# Fitting an antibody to the side of a four-helix bundle

The side of a helix bundle poses a mixed chemical problem. Leucines and a methionine offer nonpolar surface, but they lie among lysines, arginines and acidic residues that need either water or a polar partner. Because helices use up most of their backbone hydrogen bonds internally, a binder has to work largely with this patchwork of side chains.

The target here is a four-helix bundle protein from a Gemmatimonadaceae bacterium, possibly a single domain of it, and the binder is an antibody Fv. All structures and binding effects below, however plausible, are computed predictions rather than measurements.

Target sequence: MADFKKLLVWQKAHATALDAHRIGGRIRGANHSTLRHQIIKSAMSVPANIVEGSGHQSAREFSRFLRMALNSTTELEYQILTAKDLRVLPESGSLTLLSQIIEVRKMIYGLMRYLSSRAAAGEKPENPRATRLN

Starting design: VH: EVQLVESGGGLVQPGGSLRLSCAASGFTVGSYEMNWVRQAPGKGLEWVANIMGGGGNTYYVDSVRGRFTISRDNAKNSLYLQMNSLRAEDTAVYYCARLAIIDDDYATYAIAYWGQGTLVTVSS VL: DIQMTQSPSTLSASVGDRVTITCRASQSVFNNLAWYQQKPRKAPKLLIYKADKLQSGVPSRFSGSGSGTEFTLTISSLQPDDFATYYCQQNFMLPFTFGGGTKVEIK

A model of the two together, with the target as the first chain:
């Protein structure tokens, strides 16, 4: 799987994971060490599952690993929200990271929907509305 | 309104250096993937480099790796391309560009925002 | 790197003509393909994204189709404003890569 580093979805997920690791490392206190470790673990799981899925030949297996990556984005989102609500992360950094997580989730979801539409052969997938993001 | 304005182009000898700048307005440059795309006179478009939002991971096309450095300054809301060891084949118009998410339901990437470009000429 | 092969390189057409431009990727890019229009000394303008979605403000005479490795841009009835160069571009893998361009000229 030598080409995973060229995948845009992996590049975005990797950048998000590095940011989550950096921000999560700022969580101080022994009573928060579990949350810090959970953030780092969830963050790394996103790109790791993309890498694992990209090594498979079948769209079905790729989609299965993309779903695991998707689930990890939900775990990470929860954990960052929890850290924000506990006031152990600054609000601006937390909101920026949440925006990155949502971006990655949308990329994974879009790829999964594309793979699902190919599996349904002869049926056109739902066409997402075009929206400008500024 | 999103605007991108490039500057710093000019004539330079082979082996020389130039620093291109791109002033962004209407958005925070550090929150988005920013790109440089170039076009040699009379030729097609070539993607050159990007810098990711957040922590700022960078990637380069092989022909410029090791010679060009993309960077940004969030305080000045600006993107830069430091070009060293310039070669004749680097002669091109250089565009500053922002990659965008276009679809509300899931992310789809295209380069929707382009500057007007700045000409770099590498000639003996 | 994913090579994008665009054809034809030059096309002569008259106002009102149906114009078809093709783009082939050296490996699947799924539906991660964009089409751009560029006029002399101007920056490219996004026309089509995700292979077949029309960008806001682009006339409905433009349409895109295809997936995987084969893609088509169609102009149903060529207008004077449409004489330009057109590029396809994949955004599935880095480096992003463009087709060689198709210059649409007045016959």
């Amino acid at each position: 799987m030598a080409d995973f580093k060229k995948l845009l979805v992996w590049q975005k997920a990797h950048a998000t994971a590095l940011d989550a690791h950096r921000i999560g490392g700022r969580i101080r206190g022994a009573n928060h060490s579990t949350l810090r470790h959970q953030i780092i673990k969830s963050a790394m799981s996103v790109p790791a599952n993309i890498v694992e899925g990209s090594g498979h030949q079948s769209a079905r297996e790729f989609s299965r690993f993309l779903r695991m990556a998707l689930n990890s984005t939900t775990e990470l989102e929860y954990q960052i929200l929890t850290a924000k609500d506990l006031r152990v992360l600054p609000e601006s950094g937390s909101l920026t990271l949440l925006s990155q997580i949502i971006e990655v989730r949308k990329m994974i979801y879009g790829l999964m929907r594309y793979l699902s539409s190919r599996a349904a052969a002869g049926e056109k997938p739902e066409n997402p509305r075009a929206t400008r993001l500024n | 309104e999103v605007q991108l304005v490039e500057s710093g182009g000019g004539l330079v000898q082979p082996g020389g250096s130039l620093r291109l700048s791109c002033a962004a307005s209407g958005f925070t440059v550090g929150s988005y993937e920013m790109n440089w795309v170039r076009q040699a006179p009379g030729k097609g478009l070539e993607w050159v480099a990007n810098i990711m939002g957040g922590g700022g991971n960078t990637y380069y096309v092989d022909s410029v790796r090791g010679r060009f450095t993309i960077s940004r300054d969030n305080a000045k809301n600006s993107l830069y391309l430091q070009m060293n060891s310039l070669r004749a084949e680097d002669t091109a118009v250089y565009y500053c560009a922002r990659l965008a998410i276009i679809d509300d339901d899931y992310a789809t990437y295209a380069i929707a925002y382009w500057g007007q470009g700045t000409l770099v000429t590498v000639s003996s | 790197d994913i090579q994008m092969t665009q054809s034809p390189s030059t096309l002569s057409a008259s106002v009102g003509d149906r114009v078809t431009i093709t783009c082939r990727a050296s490996q699947s890019v799924f539906n991660n393909l964009a089409w751009y229009q560029q006029k002399p000394r101007k920056a490219p303008k996004l026309l089509i994204y995700k292979a077949d979605k029309l960008q806001s403000g682009v006339p409905s005479r433009f349409s895109g189709s295809g997936s995987g490795t084969e893609f088509t841009l169609t102009i149903s009835s060529l207008q004077p404003d449409d004489f330009a160069t057109y590029y396809c571009q994949q955004n599935f893998m880095l480096p992003f890569t463009f087709g060689g361009g198709t210059k649409v000229e007045i016959k």

Residues are numbered sequentially along each chain, not by an antibody scheme. Each trial applies script-chosen substitutions to the running best, initially the starting design, and is compared with it.

## 1. What happens when CDR-H3 gains a tryptophan and a glutamine?

Heavy-chain I101W and Y106Q together are predicted to be strongly deleterious. Beforehand, heavy-chain Ile101 rests against target Glu103, and heavy-chain Tyr106 covers target Gly110. Afterward, the antibody cannot be placed reliably, so there are no new contacts to read.

A glycine leaves a flat spot on a helix that suits an aromatic ring, and glutamine may cover it poorly. Alternatively, tryptophan may be too large for its place. The trial cannot separate these possibilities, and both substitutions are dropped.

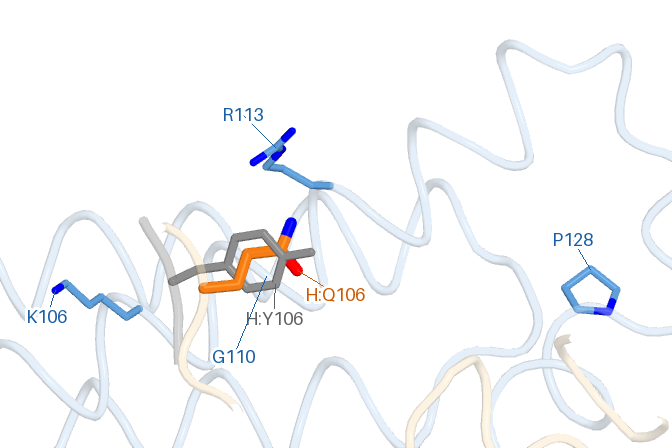
Heavy-chain Y106Q near target Lys106, Gly110, Arg113 and Pro128, with the old side chain gray, the new one orange and target residues blue, as in all the close-ups. These views use one predicted model apiece and draw its polar contacts as dashes; some don't hold up in repeat predictions, and the text doesn't count them.

## 2. How does tyrosine fare at the base of CDR-H3?

With heavy-chain L99Y, predicted affinity is far lower. The original leucine only grazes target Leu8 and Lys12, and the tyrosine variant yields no trustworthy binding geometry. Light contact need not mean spare room: a larger, rigid ring here may disturb the loop or its neighbors. Leucine stays.

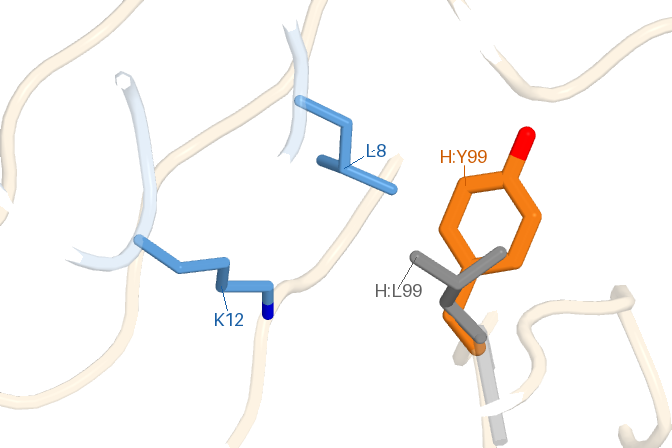
Heavy-chain L99Y beside target Leu8 and Lys12.

## 3. What does exchanging an acid for its amide do?

Heavy-chain D104N is expected to reduce affinity. Both residues make a backbone hydrogen bond to target Lys106, although the antibody sits differently after the change.

The contacts alone do not explain the loss. Since the two side chains are nearly the same shape, a reasonable inference is that the negative charge helps near this lysine and the target's arginine-bearing tail. The aspartate is retained.

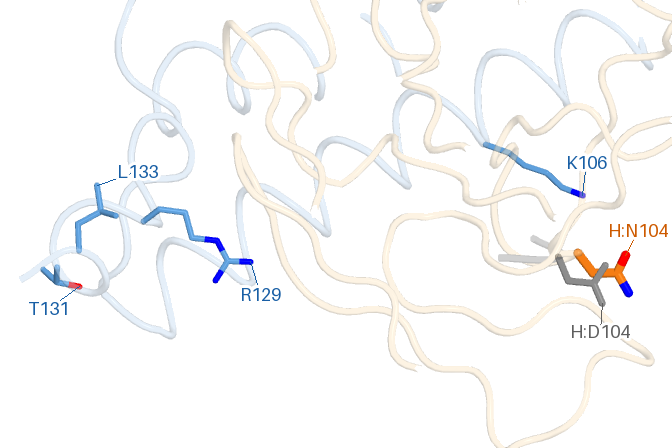
Heavy-chain D104N with target Lys106, Arg129, Thr131 and Leu133.

## 4. How does arginine compare with a glycine in CDR-H2?

The calculation disfavors heavy-chain G54R. Glycine sits at the margin of target Asp19 and Gln100, whereas arginine lies against target Thr96 and Gln100. The antibody moves, bringing light-chain Phe30 onto target Pro128 but breaking the backbone hydrogen bond from heavy-chain Gly55 to target Asp19.

No salt bridge to that aspartate appears. The long, charged side chain seems to gain surface at the expense of the loop's polar anchor, and it is not kept.

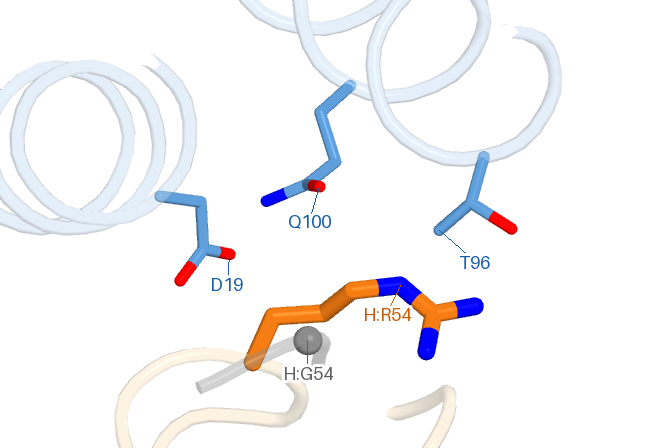
Heavy-chain G54R among target Asp19, Thr96 and Gln100.

## 5. Aromatic or aliphatic in CDR-L3?

Light-chain F92L is predicted to be beneficial. Like phenylalanine, leucine nestles against target Leu7 and shares a main-chain hydrogen bond with target Leu8. Nearby, light-chain Phe30 now reaches target Phe62.

The local contacts are much the same, so the reason is uncertain. The smaller hydrophobe may do the same job while letting its neighbor settle further into the nonpolar patch. This design becomes the running best.

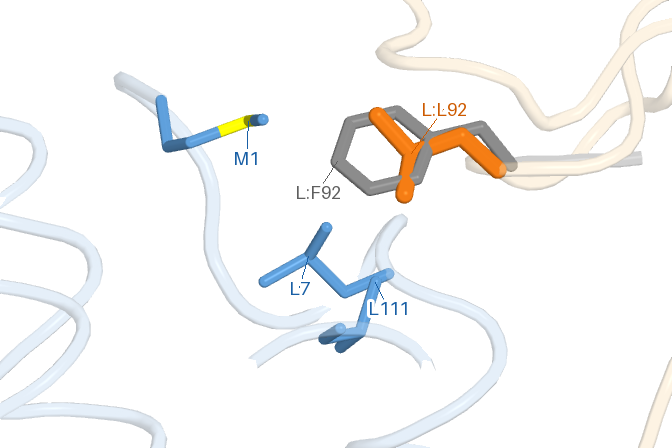
Light-chain F92L with target Met1, Leu7 and Leu111.

## 6. What do two glycines do to CDR-L1?

Predicted affinity is lower with light-chain S28G and N32G. Position 28 has no persistent target contact before or after, and position 32 loses its faint touch on target Leu111. Heavy-chain Ala107 gains a main-chain hydrogen bond with target Lys106.

These small changes hardly account for the result. Glycines add flexibility, which could make the loop carrying light-chain Phe30 costlier to order on binding. Neither is carried forward.

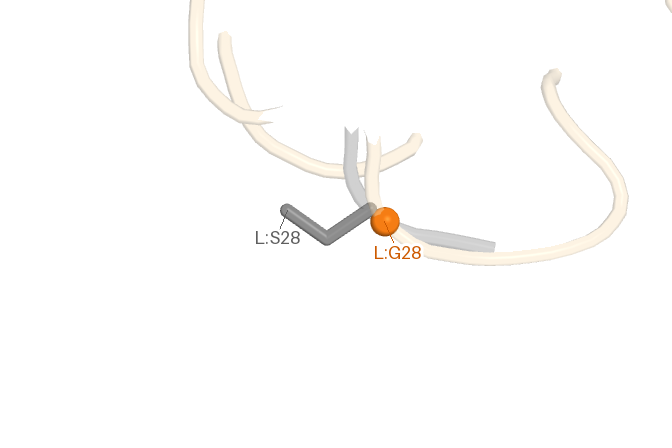
Light-chain S28G, with no target residue close enough to be drawn.

## 7. What follows from threonine in CDR-H2 and tyrosine in CDR-L3?

Heavy-chain M52T combined with light-chain L94Y is strongly disfavored by the calculation. Methionine spans target Gln11, Lys12 and Ala15, while the shorter threonine just brushes the lysine. Tyrosine keeps leucine's contact with target Gln11 and adds Leu8, but loses the main-chain hydrogen bond with target Lys6.

Heavy-chain Tyr59 gains contact with target Gln11. However, heavy-chain Gly55 lets go of target Asp19, and heavy-chain Glu33 ends up near the like-charged target Glu103. Either substitution could be responsible, and the running best is unchanged.

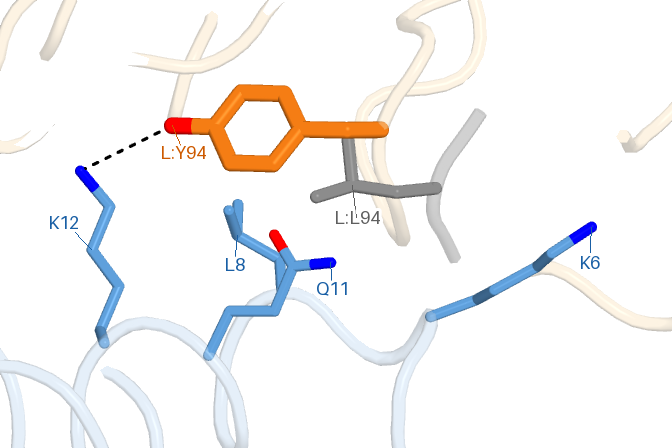
Light-chain L94Y with target Lys6, Leu8, Gln11 and Lys12.

## 8. What about tyrosine in CDR-H2 and serine in CDR-L3?

Heavy-chain N57Y with light-chain L94S is expected to enhance affinity. Asparagine merely skims target His14, Ala15 and Leu18, whereas tyrosine lies firmly on the latter two. Serine preserves the main-chain bond with target Lys6 and replaces leucine's nonpolar contact with a hydrogen bond to target Gln11. Heavy-chain Tyr59 also settles onto target Trp10 and Gln11, though heavy-chain Tyr106 loses a hydrogen bond to target Arg113.

Both changes make chemical sense: a ring covers exposed hydrophobic surface, and a hydroxyl meets an amide. Their shares of the gain are unknown, and both enter the running best.

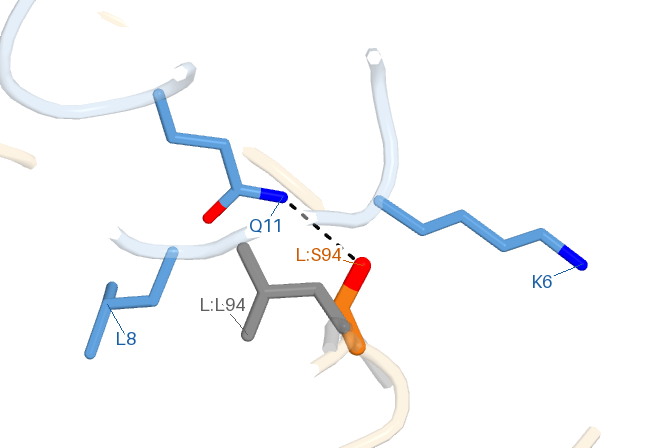
Light-chain L94S beside target Lys6, Leu8 and Gln11.

## 9. How do small polar residues compare with two aromatic rings?

The pair heavy-chain Y57D and light-chain F30N is predicted to lower affinity sharply. Aspartate scarcely reaches target Ala15 and Leu18, which tyrosine had covered. Phenylalanine had touched target Phe62, Leu111, Tyr114 and the loop from Glu126 to Pro128, and asparagine keeps only Tyr114. Light-chain Ser67 also loses its contact with target Tyr114 and its hydrogen bond to target Arg118.

Uncovering hydrophobic surface at both ends of the site is the likely cost, though it cannot be divided between the substitutions. Both rings remain.

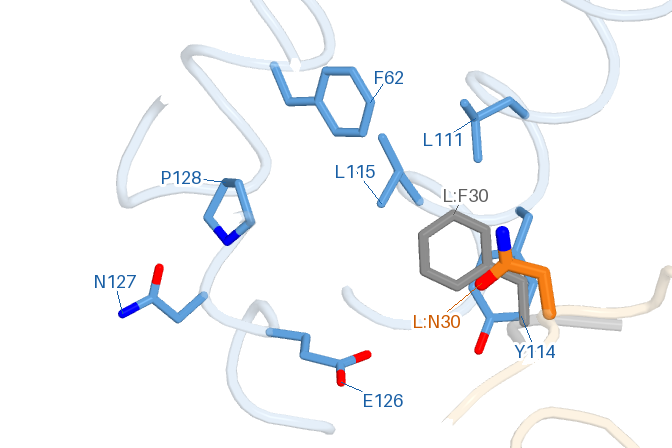
Light-chain F30N with target Phe62, Leu111, Tyr114, Leu115 and Glu126 to Pro128.

## 10. What do leucine in CDR-H2 and histidine in CDR-L1 do together?

Predicted affinity is higher with heavy-chain G54L and light-chain N32H. Where glycine made only glancing contact, leucine sits against target Asp19 and Thr96 and makes a backbone hydrogen bond to the aspartate. Histidine turns asparagine's faint touch on target Leu111 into real packing. Heavy-chain Tyr57 now contacts and hydrogen-bonds to target Asp19 too, and light-chain Leu92 reaches target Pro128.

Compared with the arginine of trial 4, a compact, uncharged side chain seems to fill this space without dislodging the loop. The histidine may also contribute, and the pair joins the running best.

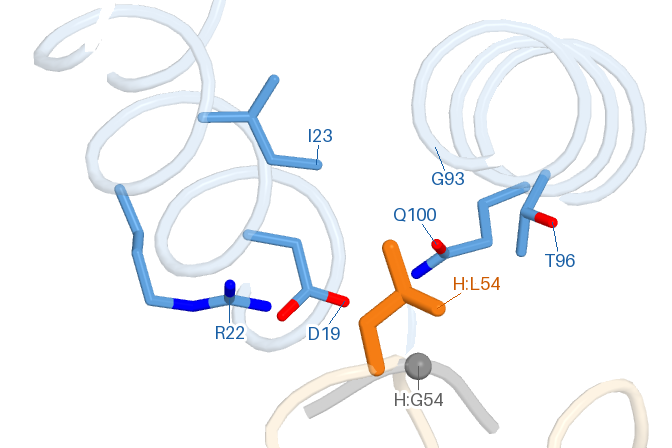
Heavy-chain G54L among target Asp19, Arg22, Ile23, Gly93, Thr96 and Gln100.

## 11. What comes of serine in CDR-H1 and valine in CDR-H3?

Heavy-chain G30S plus I101V is predicted to be neutral. Position 30 stays clear of the target either way, and valine, a carbon shorter than isoleucine, gives up the contact with target Glu103. That contact appears to be worth little, perhaps because a hydrocarbon is an indifferent partner for a charged residue. The running best stands.

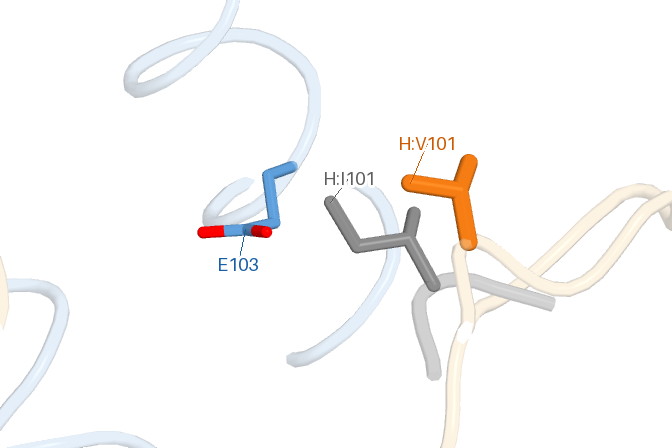
Heavy-chain I101V near target Glu103.

## 12. How do serine in CDR-H2 and phenylalanine in CDR-L1 fare?

Heavy-chain M52S with light-chain H32F is expected to reduce affinity greatly. Serine gives up methionine's hold on target Gln11 and Lys12 and only just reaches Ala15. Phenylalanine keeps histidine's contact with target Leu111 and adds Met107, while heavy-chain Tyr57 picks up target His14. But heavy-chain Leu54, Gly55 and Tyr57 all lose their hydrogen bonds to target Asp19.

As in trial 7, shortening heavy-chain Met52 coincides with CDR-H2 losing that anchor. This suggests that methionine seats the loop, although neither trial changes it alone. Both substitutions are discarded.

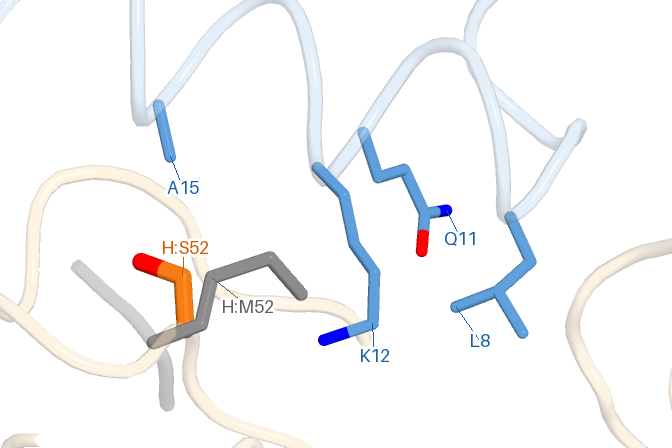
Heavy-chain M52S with target Leu8, Gln11, Lys12 and Ala15.

## 13. What is one methyl group in CDR-H3 worth?

Heavy-chain A107G leaves predicted affinity essentially unchanged. Alanine leans on target Lys106 and shares a main-chain hydrogen bond with it, while glycine only hovers near target Lys106 and Met107. The contacts do not show why this costs so little, though other residues in the loop may hold it well enough. Alanine stays.

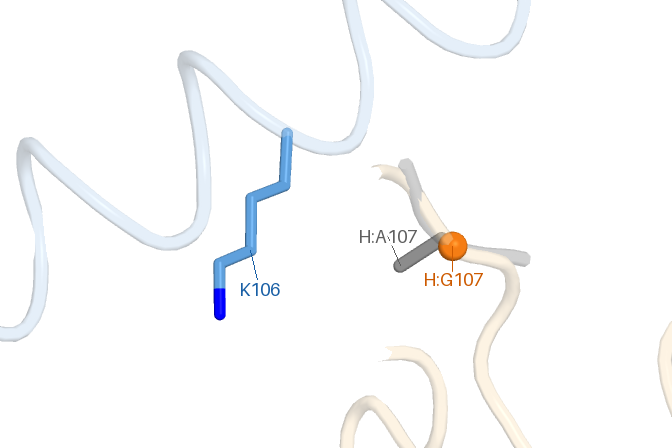
Heavy-chain A107G beside target Lys106.

## 14. What if that glycine comes with a longer acid?

The calculation is indifferent to heavy-chain D105E combined with A107G. Aspartate grazes target Lys106 and Tyr109, glutamate grazes only the tyrosine, and glycine again loosens the contact with the lysine. Heavy-chain Tyr106 trades its packing over target Gly110 for a hydrogen bond to target Arg113.

Since A107G alone is predicted to be neutral, the glutamate seems to add little. Neither is adopted.

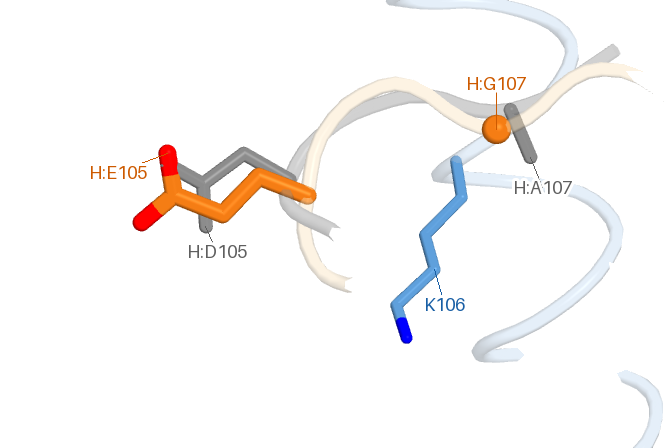
Heavy-chain A107G and D105E near target Lys106.

## 15. And if the longer acid comes with threonine in CDR-H1?

Heavy-chain S31T with D105E is predicted to have no appreciable effect. Neither residue at position 31 engages the target, and glutamate drifts away from target Lys106 and Tyr109, which aspartate only brushed. Conservative changes at the rim appear to be tolerated without reward, so the running best is kept.

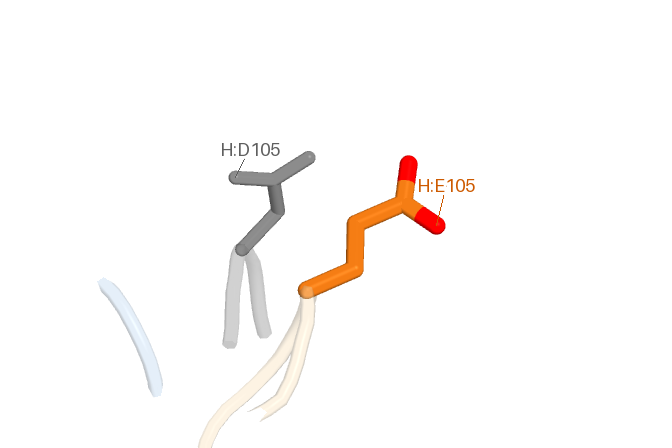
Heavy-chain D105E, with no target residue near enough to be drawn.

## What this target wants from a binder

The best design overall comes from trial 10 and carries heavy-chain G54L and N57Y with light-chain N32H, F92L and L94S. Its predicted affinity is far higher than the starting design's, and its interface is modelled with confidence.

Final design: VH: EVQLVESGGGLVQPGGSLRLSCAASGFTVGSYEMNWVRQAPGKGLEWVANIMGLGGYTYYVDSVRGRFTISRDNAKNSLYLQMNSLRAEDTAVYYCARLAIIDDDYATYAIAYWGQGTLVTVSS VL: DIQMTQSPSTLSASVGDRVTITCRASQSVFNHLAWYQQKPRKAPKLLIYKADKLQSGVPSRFSGSGSGTEFTLTISSLQPDDFATYYCQQNLMSPFTFGGGTKVEIK

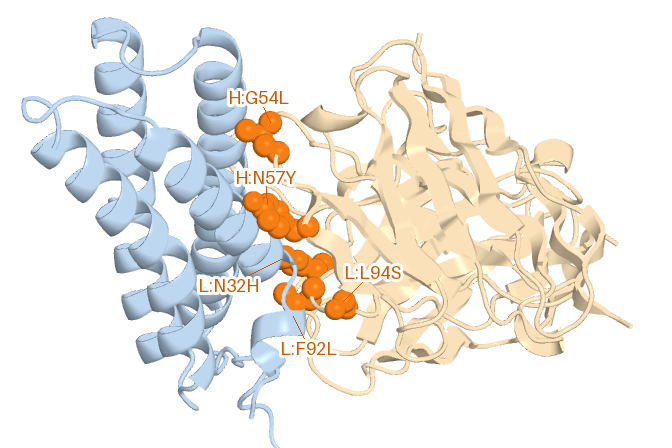
The final complex, with the target pale blue, the binder pale orange and side chains that differ from the start shown as orange spheres.

Along the target's first helix, the predictions favor a long, nonpolar heavy-chain Met52 over Gln11, Lys12 and Ala15, and an aromatic heavy-chain Tyr57 over Ala15 and Leu18. A compact hydrophobe suits heavy-chain position 54, which joins Gly55 and Tyr57 in hydrogen-bonding to target Asp19.

On the light chain, they favor an aromatic Phe30 in the target's Phe62, Leu111 and Tyr114 patch, with His32 alongside. Leucine suits position 92 against target Leu7, and serine suits position 94 beside target Gln11, both keeping their main-chain bonds to the target. Several of these preferences rest on paired substitutions.

The modelled interface also matches target Lys6, Lys12 and Lys106 with light-chain Asp1, heavy-chain Glu33 and heavy-chain Asp103, respectively, while heavy-chain Tyr109 bridges target Leu8 and Met107. These binder positions go untested, but the calculation does prefer an acid to its amide at heavy-chain position 104.

The predictions argue against tyrosine at heavy-chain position 99, arginine at 54, and the pairing of tryptophan at 101 with glutamine at 106. They also disfavor designs that shorten heavy-chain Met52, add glycines to CDR-L1 or swap the covering rings for small polar residues. Extra contact is favored here when it leaves the hydrogen bonds to target Lys6, Leu8 and Asp19 in place.